# Substitutions in an antibody Fv against folylpolyglutamate synthase/dihydropteroate synthase

The target was folylpolyglutamate synthase/dihydropteroate synthase from Pseudomonadota, possibly a single domain of it.

Target sequence: MAPKNNPLKLNPLQLRTLTILQGLASIPGTAVQEPNGEITIVQFPQPHGDHFHLGNAVVATKDTTGLFNEAVWNALARKGLARTDWPHRITLTIDGLQYNTGLAGEIFHASGH

Starting Fv, numbered sequentially along each chain: VH: QVQLQESGPGLVKPSETLSLTCTVSGFSDTKYLIHWVRQAPGKGLEWLGVITLRGMTEYNTPFTSRLTISVDTSKNQFSLKLSSVTAADTAVYYCARERNNAFDHWGQGTLVTVSS VL: EIVLTQSPDFQSVTPKEKVTITCRASQSVDELLHWYQQKPDQSPKLLIKHADTLESGIPSRFSGSGSGTDFTLTINSLEAEDAATYYCQQSFGLPPTFGQGTKLEIK

Every structure and every effect on binding described here was computed, and none was measured in an experiment.

## 1. Heavy-chain Asn100Tyr

Heavy-chain Asn100Tyr, in CDR-H3, left predicted affinity about the same. Asn100 had hydrogen-bonded to target Glu70 through its own backbone, and tyrosine kept that bond. A main-chain contact can survive a change of side chain, which probably explained the tolerance. The starting design remained the template.

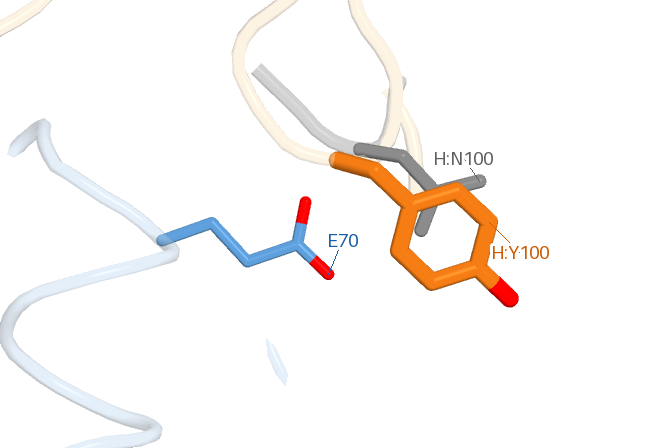
Heavy-chain Asn100Tyr beside target Glu70, with the old side chain in gray, the new one in orange and the target residue in blue. Dashes in these pictures mark polar contacts in a single prediction; the text follows the consensus of the predictions, so the two can differ.

## 2. Light-chain Leu32Ile

The CDR-L1 mutant, light-chain Leu32Ile, was level with the template by the score. Leucine had rested against target Ala71, whereas isoleucine, which branches closer to the backbone, only grazed it. The backbone hydrogen bond from heavy-chain Gly55 to target Gln46 also disappeared. Neither change appeared to cost much, but with no gain the leucine stayed.

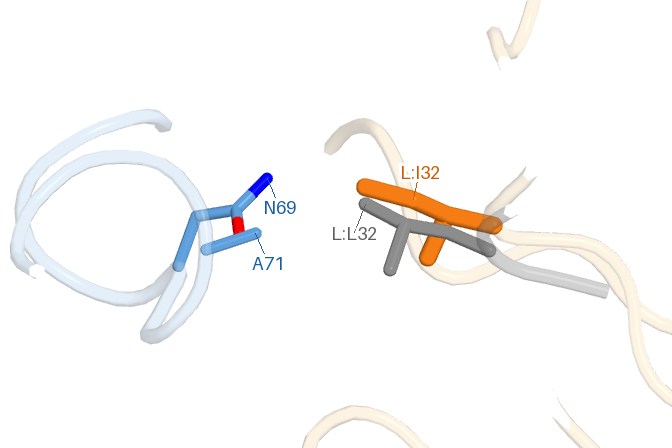
Light-chain Leu32Ile with target Asn69 and Ala71.

## 3. Heavy-chain Thr57Phe

Heavy-chain Thr57Phe, in CDR-H2, gave a predicted gain and became the template. Threonine had hydrogen-bonded to target Gln46 through both its backbone and its side chain. Phenylalanine gave up those bonds and lay against target Gln46 and Pro47 instead. Aromatic rings pair well with proline rings and flat amide groups, so this packing may have been worth more than polar bonds that had to compete with water.

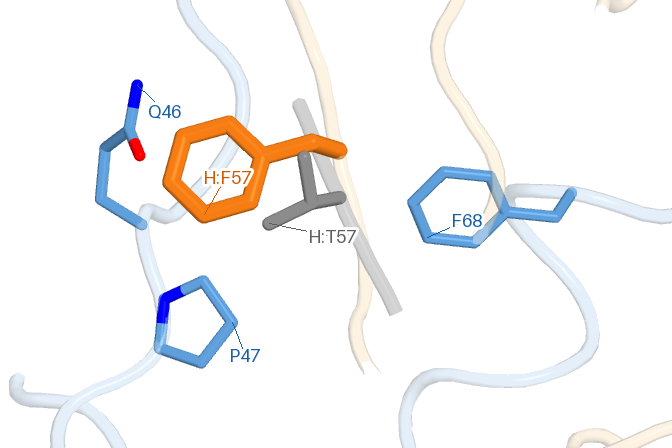
Heavy-chain Thr57Phe with target Gln46, Pro47 and Phe68.

## 4. Heavy-chain Met56Trp

With heavy-chain Met56Trp, predicted binding was essentially unchanged. Methionine had contacted target Phe44 and Phe68. The larger indole kept both and also reached target Val42, Gln43 and His88, while heavy-chain Glu58 gained a hydrogen bond to target Thr64. The contacts did not explain why this wider footprint brought no benefit, and methionine was retained.

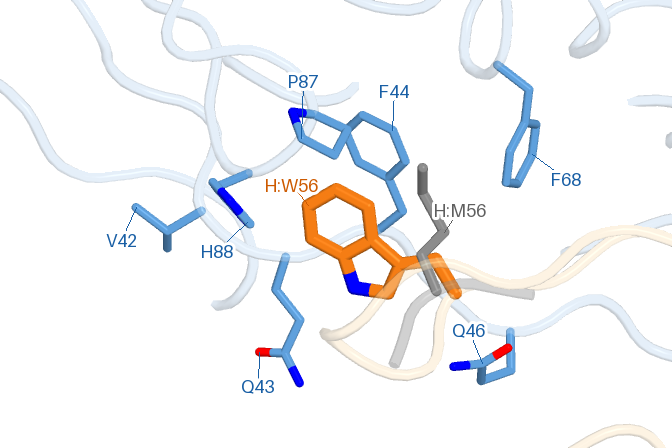
Heavy-chain Met56Trp among target residues including Val42, Gln43, Phe44, Phe68 and His88.

## 5. Heavy-chain Thr52Ile

Heavy-chain Thr52Ile was far inferior by the score and was dropped. The CDR-H2 threonine had only brushed target Phe68, yet the mutant could not be placed reliably on the target, so its contacts were unknown. Isoleucine is bulkier and lacks the hydroxyl, and either difference might have disturbed the loop.

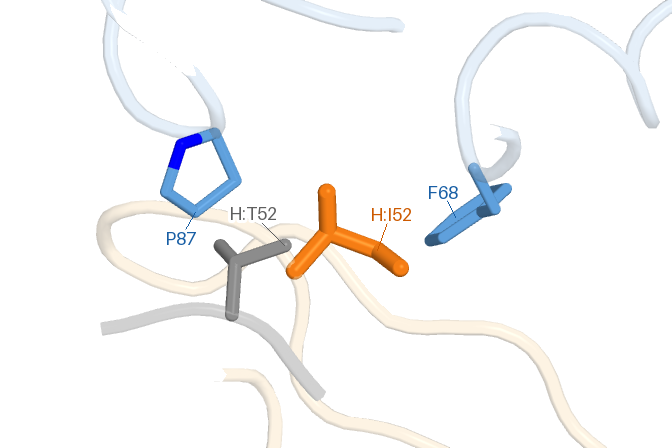
Heavy-chain Thr52Ile laid onto the template's pose, with target Phe68 and Pro87.

## 6. Heavy-chain Tyr32Leu

A large predicted loss followed heavy-chain Tyr32Leu in CDR-H1. Tyrosine had made only marginal contact with target Pro87, and no dependable binding geometry emerged for the mutant. So slight a contact could not account for the result. The ring may instead have supported the loop's shape, and it stayed in the template.

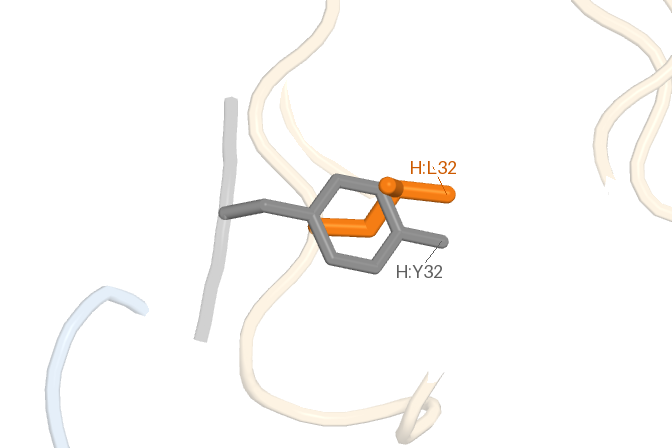
Heavy-chain Tyr32Leu laid onto the template's pose, with no target residue near enough to draw.

## 7. Heavy-chain Lys31Phe

Predicted affinity decreased sharply with heavy-chain Lys31Phe, which was not kept. Lys31 had formed a salt bridge with target Asp85 in the starting design, although in the current template it merely skimmed target Asp85, Trp86 and Pro87. The mutant's position on the target was uncertain. A flexible, positive side chain plausibly suited the nearby carboxylate better than a rigid, nonpolar ring.

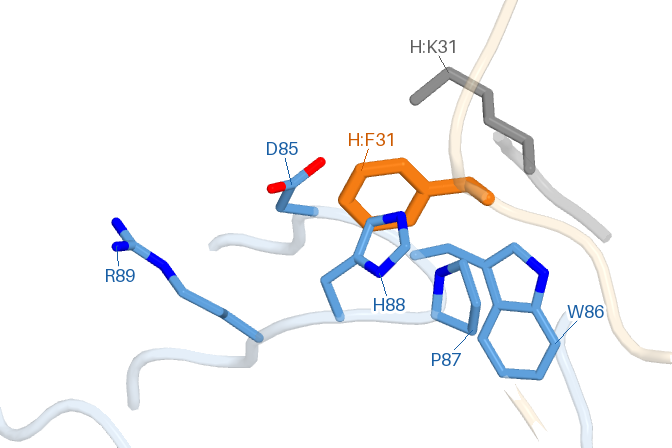
Heavy-chain Lys31Phe overlaid on the template's pose, with target Asp85 through Arg89.

## 8. Heavy-chain Phe57Tyr

Heavy-chain Phe57Tyr roughly matched the template in silico. Tyrosine covered target Gln46 and Pro47 as phenylalanine had, and heavy-chain Arg54 regained a hydrogen bond to the backbone of target Val42. The shared ring seemed to be the useful feature, with the hydroxyl adding little. Phenylalanine was carried forward.

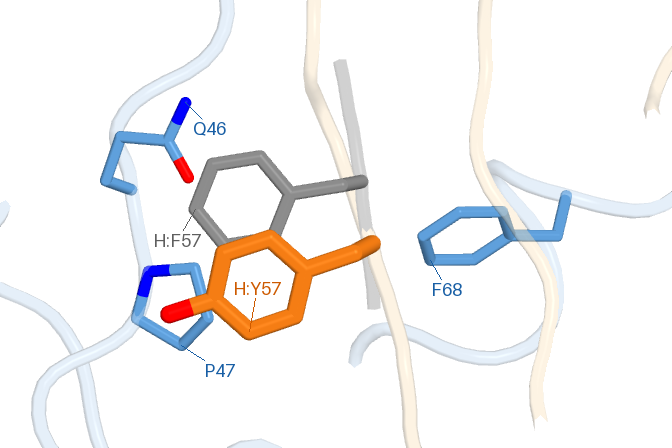
Heavy-chain Phe57Tyr with target Gln46, Pro47 and Phe68.

## 9. Heavy-chain Leu33Gln

Heavy-chain Leu33Gln was predicted to impair binding severely and was discarded. The CDR-H1 leucine had packed against target Trp86 and Pro87, while the mutant yielded no trustworthy complex. A polar amide was probably a poor partner for those largely nonpolar rings, since burying it would strip away water with little compensation.

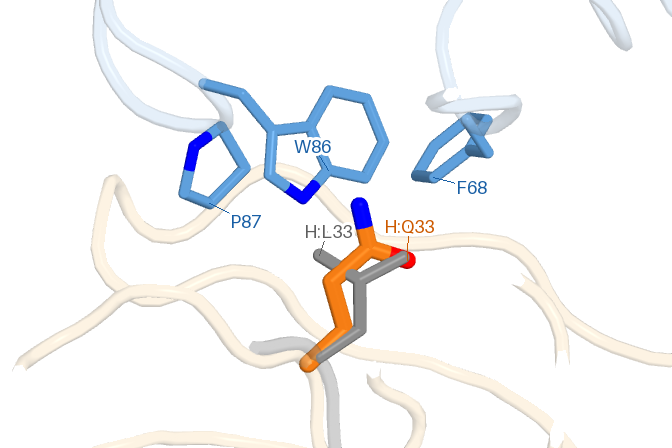
Heavy-chain Leu33Gln superimposed on the template's pose, with target Phe68, Trp86 and Pro87.

## 10. Light-chain Phe92Tyr

Light-chain Phe92Tyr, in CDR-L3, outperformed the template in silico and was adopted alongside heavy-chain Thr57Phe. Both the old and new residues leaned on target Leu13 and hydrogen-bonded through their backbone to target Asn69. The contacts therefore did not explain the gain. The hydroxyl might have suited a partly solvated site, but no new bond to the target appeared.

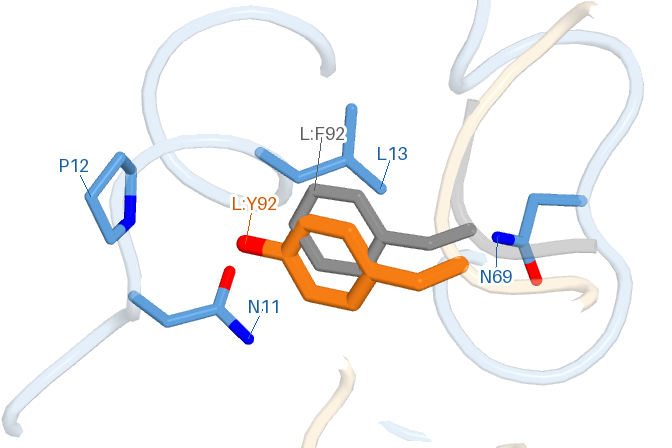
Light-chain Phe92Tyr with target Asn11, Pro12, Leu13 and Asn69.

## 11. Heavy-chain Asn100Tyr

Heavy-chain Asn100Tyr, now made on the updated template, again had no appreciable predicted effect. Its backbone bond to target Glu70 persisted. Elsewhere, heavy-chain Lys31 gained a backbone hydrogen bond to target Trp86, and heavy-chain Arg99 formed a salt bridge with target Glu70. The cost of desolvating these groups may have offset their pairing. Asparagine remained.

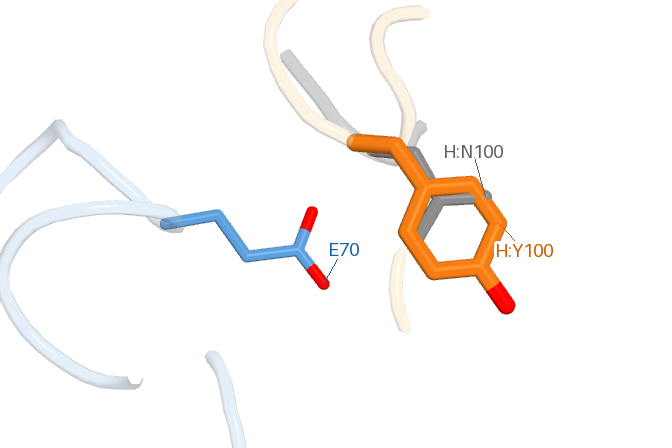
Heavy-chain Asn100Tyr next to target Glu70.

## 12. Light-chain Leu94Asp

The light-chain Leu94Asp mutant underperformed by a wide margin in silico and was set aside. Leucine in CDR-L3 had nestled against target Thr65 and Phe68, and with aspartate the binding mode could not be established. The substitution probably removed hydrophobic packing while bringing an unpaired charge toward the target's aromatic ring.

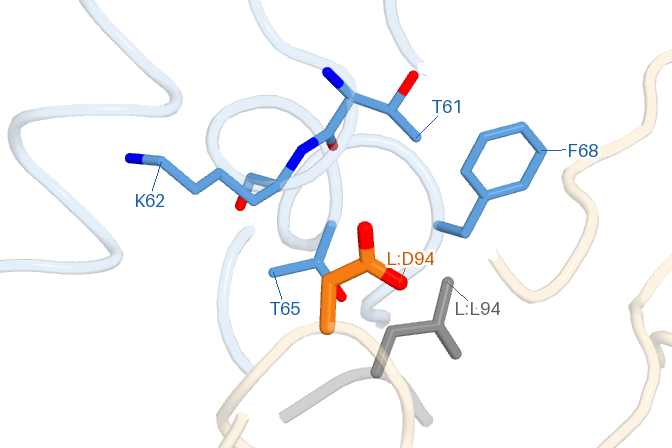
Light-chain Leu94Asp with target Thr61, Lys62, Thr65 and Phe68.

## 13. Light-chain Leu94Phe

Light-chain Leu94Phe produced a predicted loss, though a smaller one than aspartate had. Phenylalanine kept leucine's contact with target Thr65 but lost target Phe68, and heavy-chain Leu53 no longer packed against target His88. Together, the two mutants suggested that this site needed a particular shape as well as a nonpolar surface. The template kept leucine.

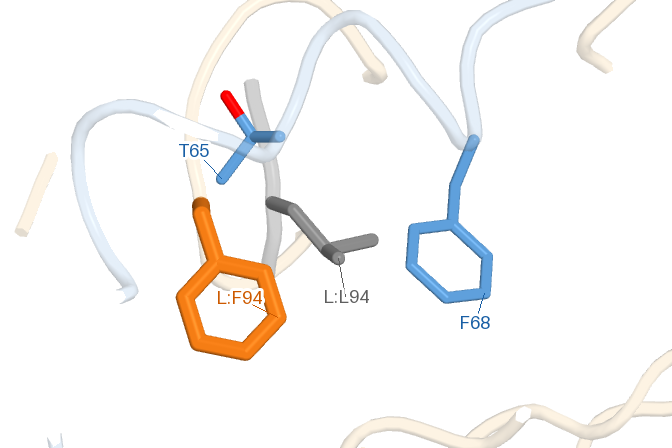
Light-chain Leu94Phe with target Thr65 and Phe68.

## 14. Light-chain Pro96Leu

Light-chain Pro96Leu was neither superior nor inferior by the score. Neither residue made a consistent target contact from this CDR-L3 position, which probably explained the indifference, although heavy-chain Thr52 settled against target Phe68 in the mutant. The substitution was not carried forward.

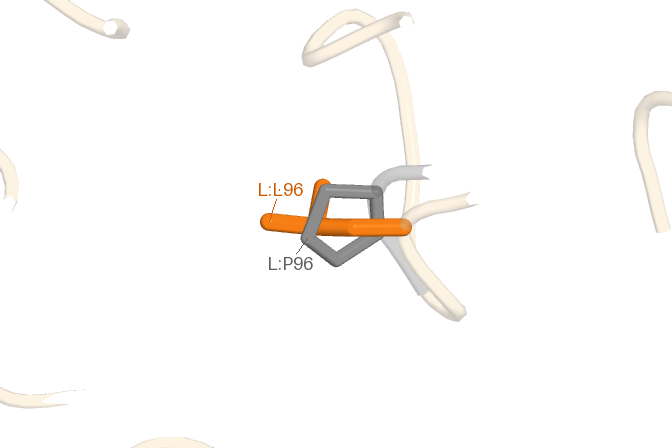
Light-chain Pro96Leu, with no target residue close enough to show.

## 15. Heavy-chain Asn101Tyr

Heavy-chain Asn101Tyr caused a steep decrease in predicted affinity and was rejected. The CDR-H3 asparagine had hydrogen-bonded to target Asn69 and to the backbone of target Ala71, whereas the mutant had no reliable placement. Unlike its neighbour Asn100, Asn101 bonded through its side chain, and a bulky phenol probably could not reproduce the geometry of that compact amide.

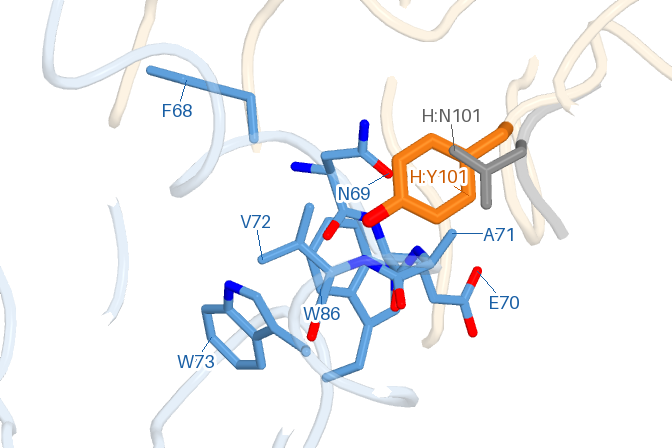
Heavy-chain Asn101Tyr laid onto the template's pose, with target Phe68 through Trp73 and Trp86.

## 16. Heavy-chain Thr52Gln

Heavy-chain Thr52Gln was inferior by the score, so threonine stayed. A glancing contact with target Phe68 gave way to equally faint ones with target Pro87 and His88, and heavy-chain Leu53 lost its packing against that histidine. Because polar glutamine and nonpolar isoleucine had both underperformed, limited room seemed a likelier cause than polarity alone.

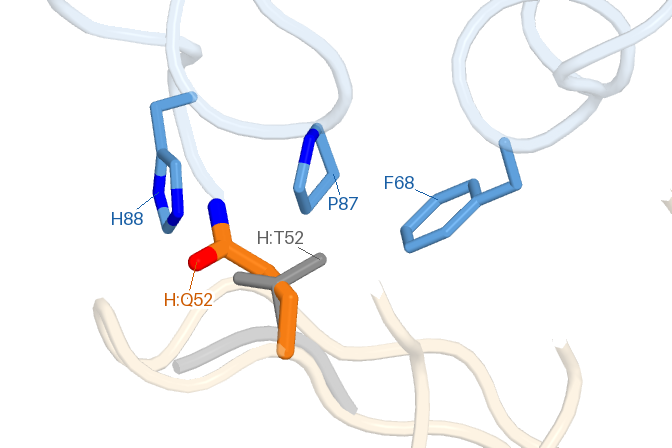
Heavy-chain Thr52Gln with target Phe68, Pro87 and His88.

## 17. Heavy-chain Glu58Gln

Heavy-chain Glu58Gln, in CDR-H2, was predicted to improve binding and entered the template. Glutamate had lain against target Phe68. Glutamine preserved that contact, added packing with target Thr61 and hydrogen-bonded to target Thr64. The neutral amide is nearly the same size as the carboxylate but is easier to bury and can donate hydrogen bonds, which probably suited this uncharged patch.

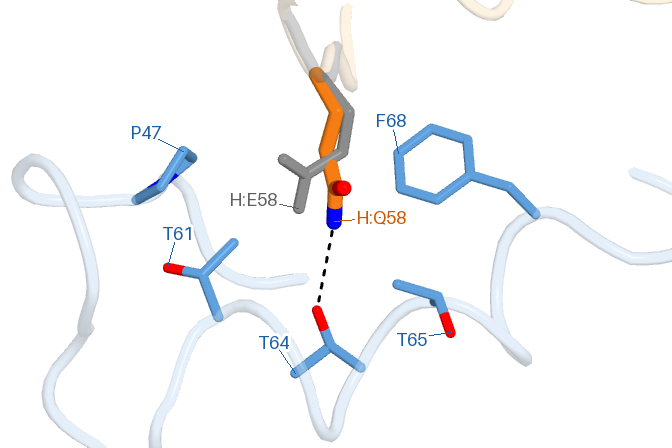
Heavy-chain Glu58Gln with target Pro47, Thr61, Thr64, Thr65 and Phe68.

## The final design

The best design combined heavy-chain Thr57Phe + Glu58Gln with light-chain Phe92Tyr. It was far superior to the starting Fv by the score, and its interface was predicted with moderate confidence.

Final Fv: VH: QVQLQESGPGLVKPSETLSLTCTVSGFSDTKYLIHWVRQAPGKGLEWLGVITLRGMFQYNTPFTSRLTISVDTSKNQFSLKLSSVTAADTAVYYCARERNNAFDHWGQGTLVTVSS VL: EIVLTQSPDFQSVTPKEKVTITCRASQSVDELLHWYQQKPDQSPKLLIKHADTLESGIPSRFSGSGSGTDFTLTINSLEAEDAATYYCQQSYGLPPTFGQGTKLEIK

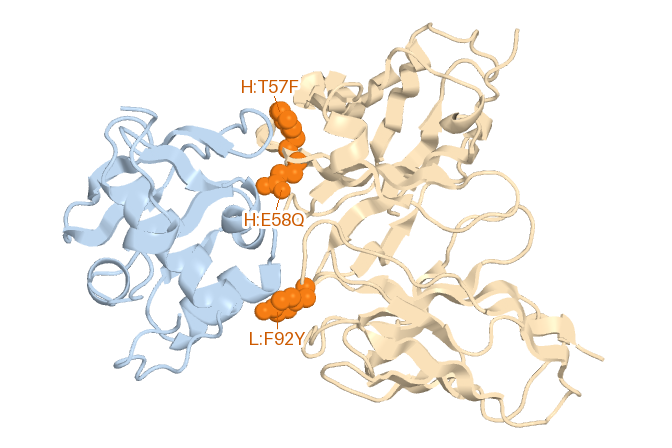
The whole final complex, with the target in pale blue, the Fv in pale orange and the side chains that differ from the start as orange spheres.

## What the predictions favored for this target

The predictions favored well-fitted, mostly nonpolar packing around target Phe68, supplied by heavy-chain Val50, Met56 and Gln58 and light-chain Leu94. Nearby, heavy-chain Leu33 covered target Trp86 and Pro87, while heavy-chain Thr30, Leu53 and Arg54 engaged target His88. The predicted gains came from an aromatic ring at heavy-chain 57 over target Gln46 and Pro47, a neutral amide at heavy-chain 58 facing target Thr64, and tyrosine at light-chain 92 beside target Leu13.

On the polar side, the predictions favored a compact amide at heavy-chain 101 for target Asn69 and Ala71, and lysine at heavy-chain 31 near target Asp85. Backbone bonds from light-chain 91 and 92 to target Asn69, and from heavy-chain 100 to target Glu70, extended this network.

The predictions argued against a polar replacement for heavy-chain Leu33, an acidic or aromatic residue at light-chain 94, and aromatic rings at heavy-chain 31 or 101. They also disfavored enlarging heavy-chain Thr52 or removing the ring of heavy-chain Tyr32, although both had little contact with the target. Extra contacts alone, as with heavy-chain Trp56, did not ensure a predicted gain.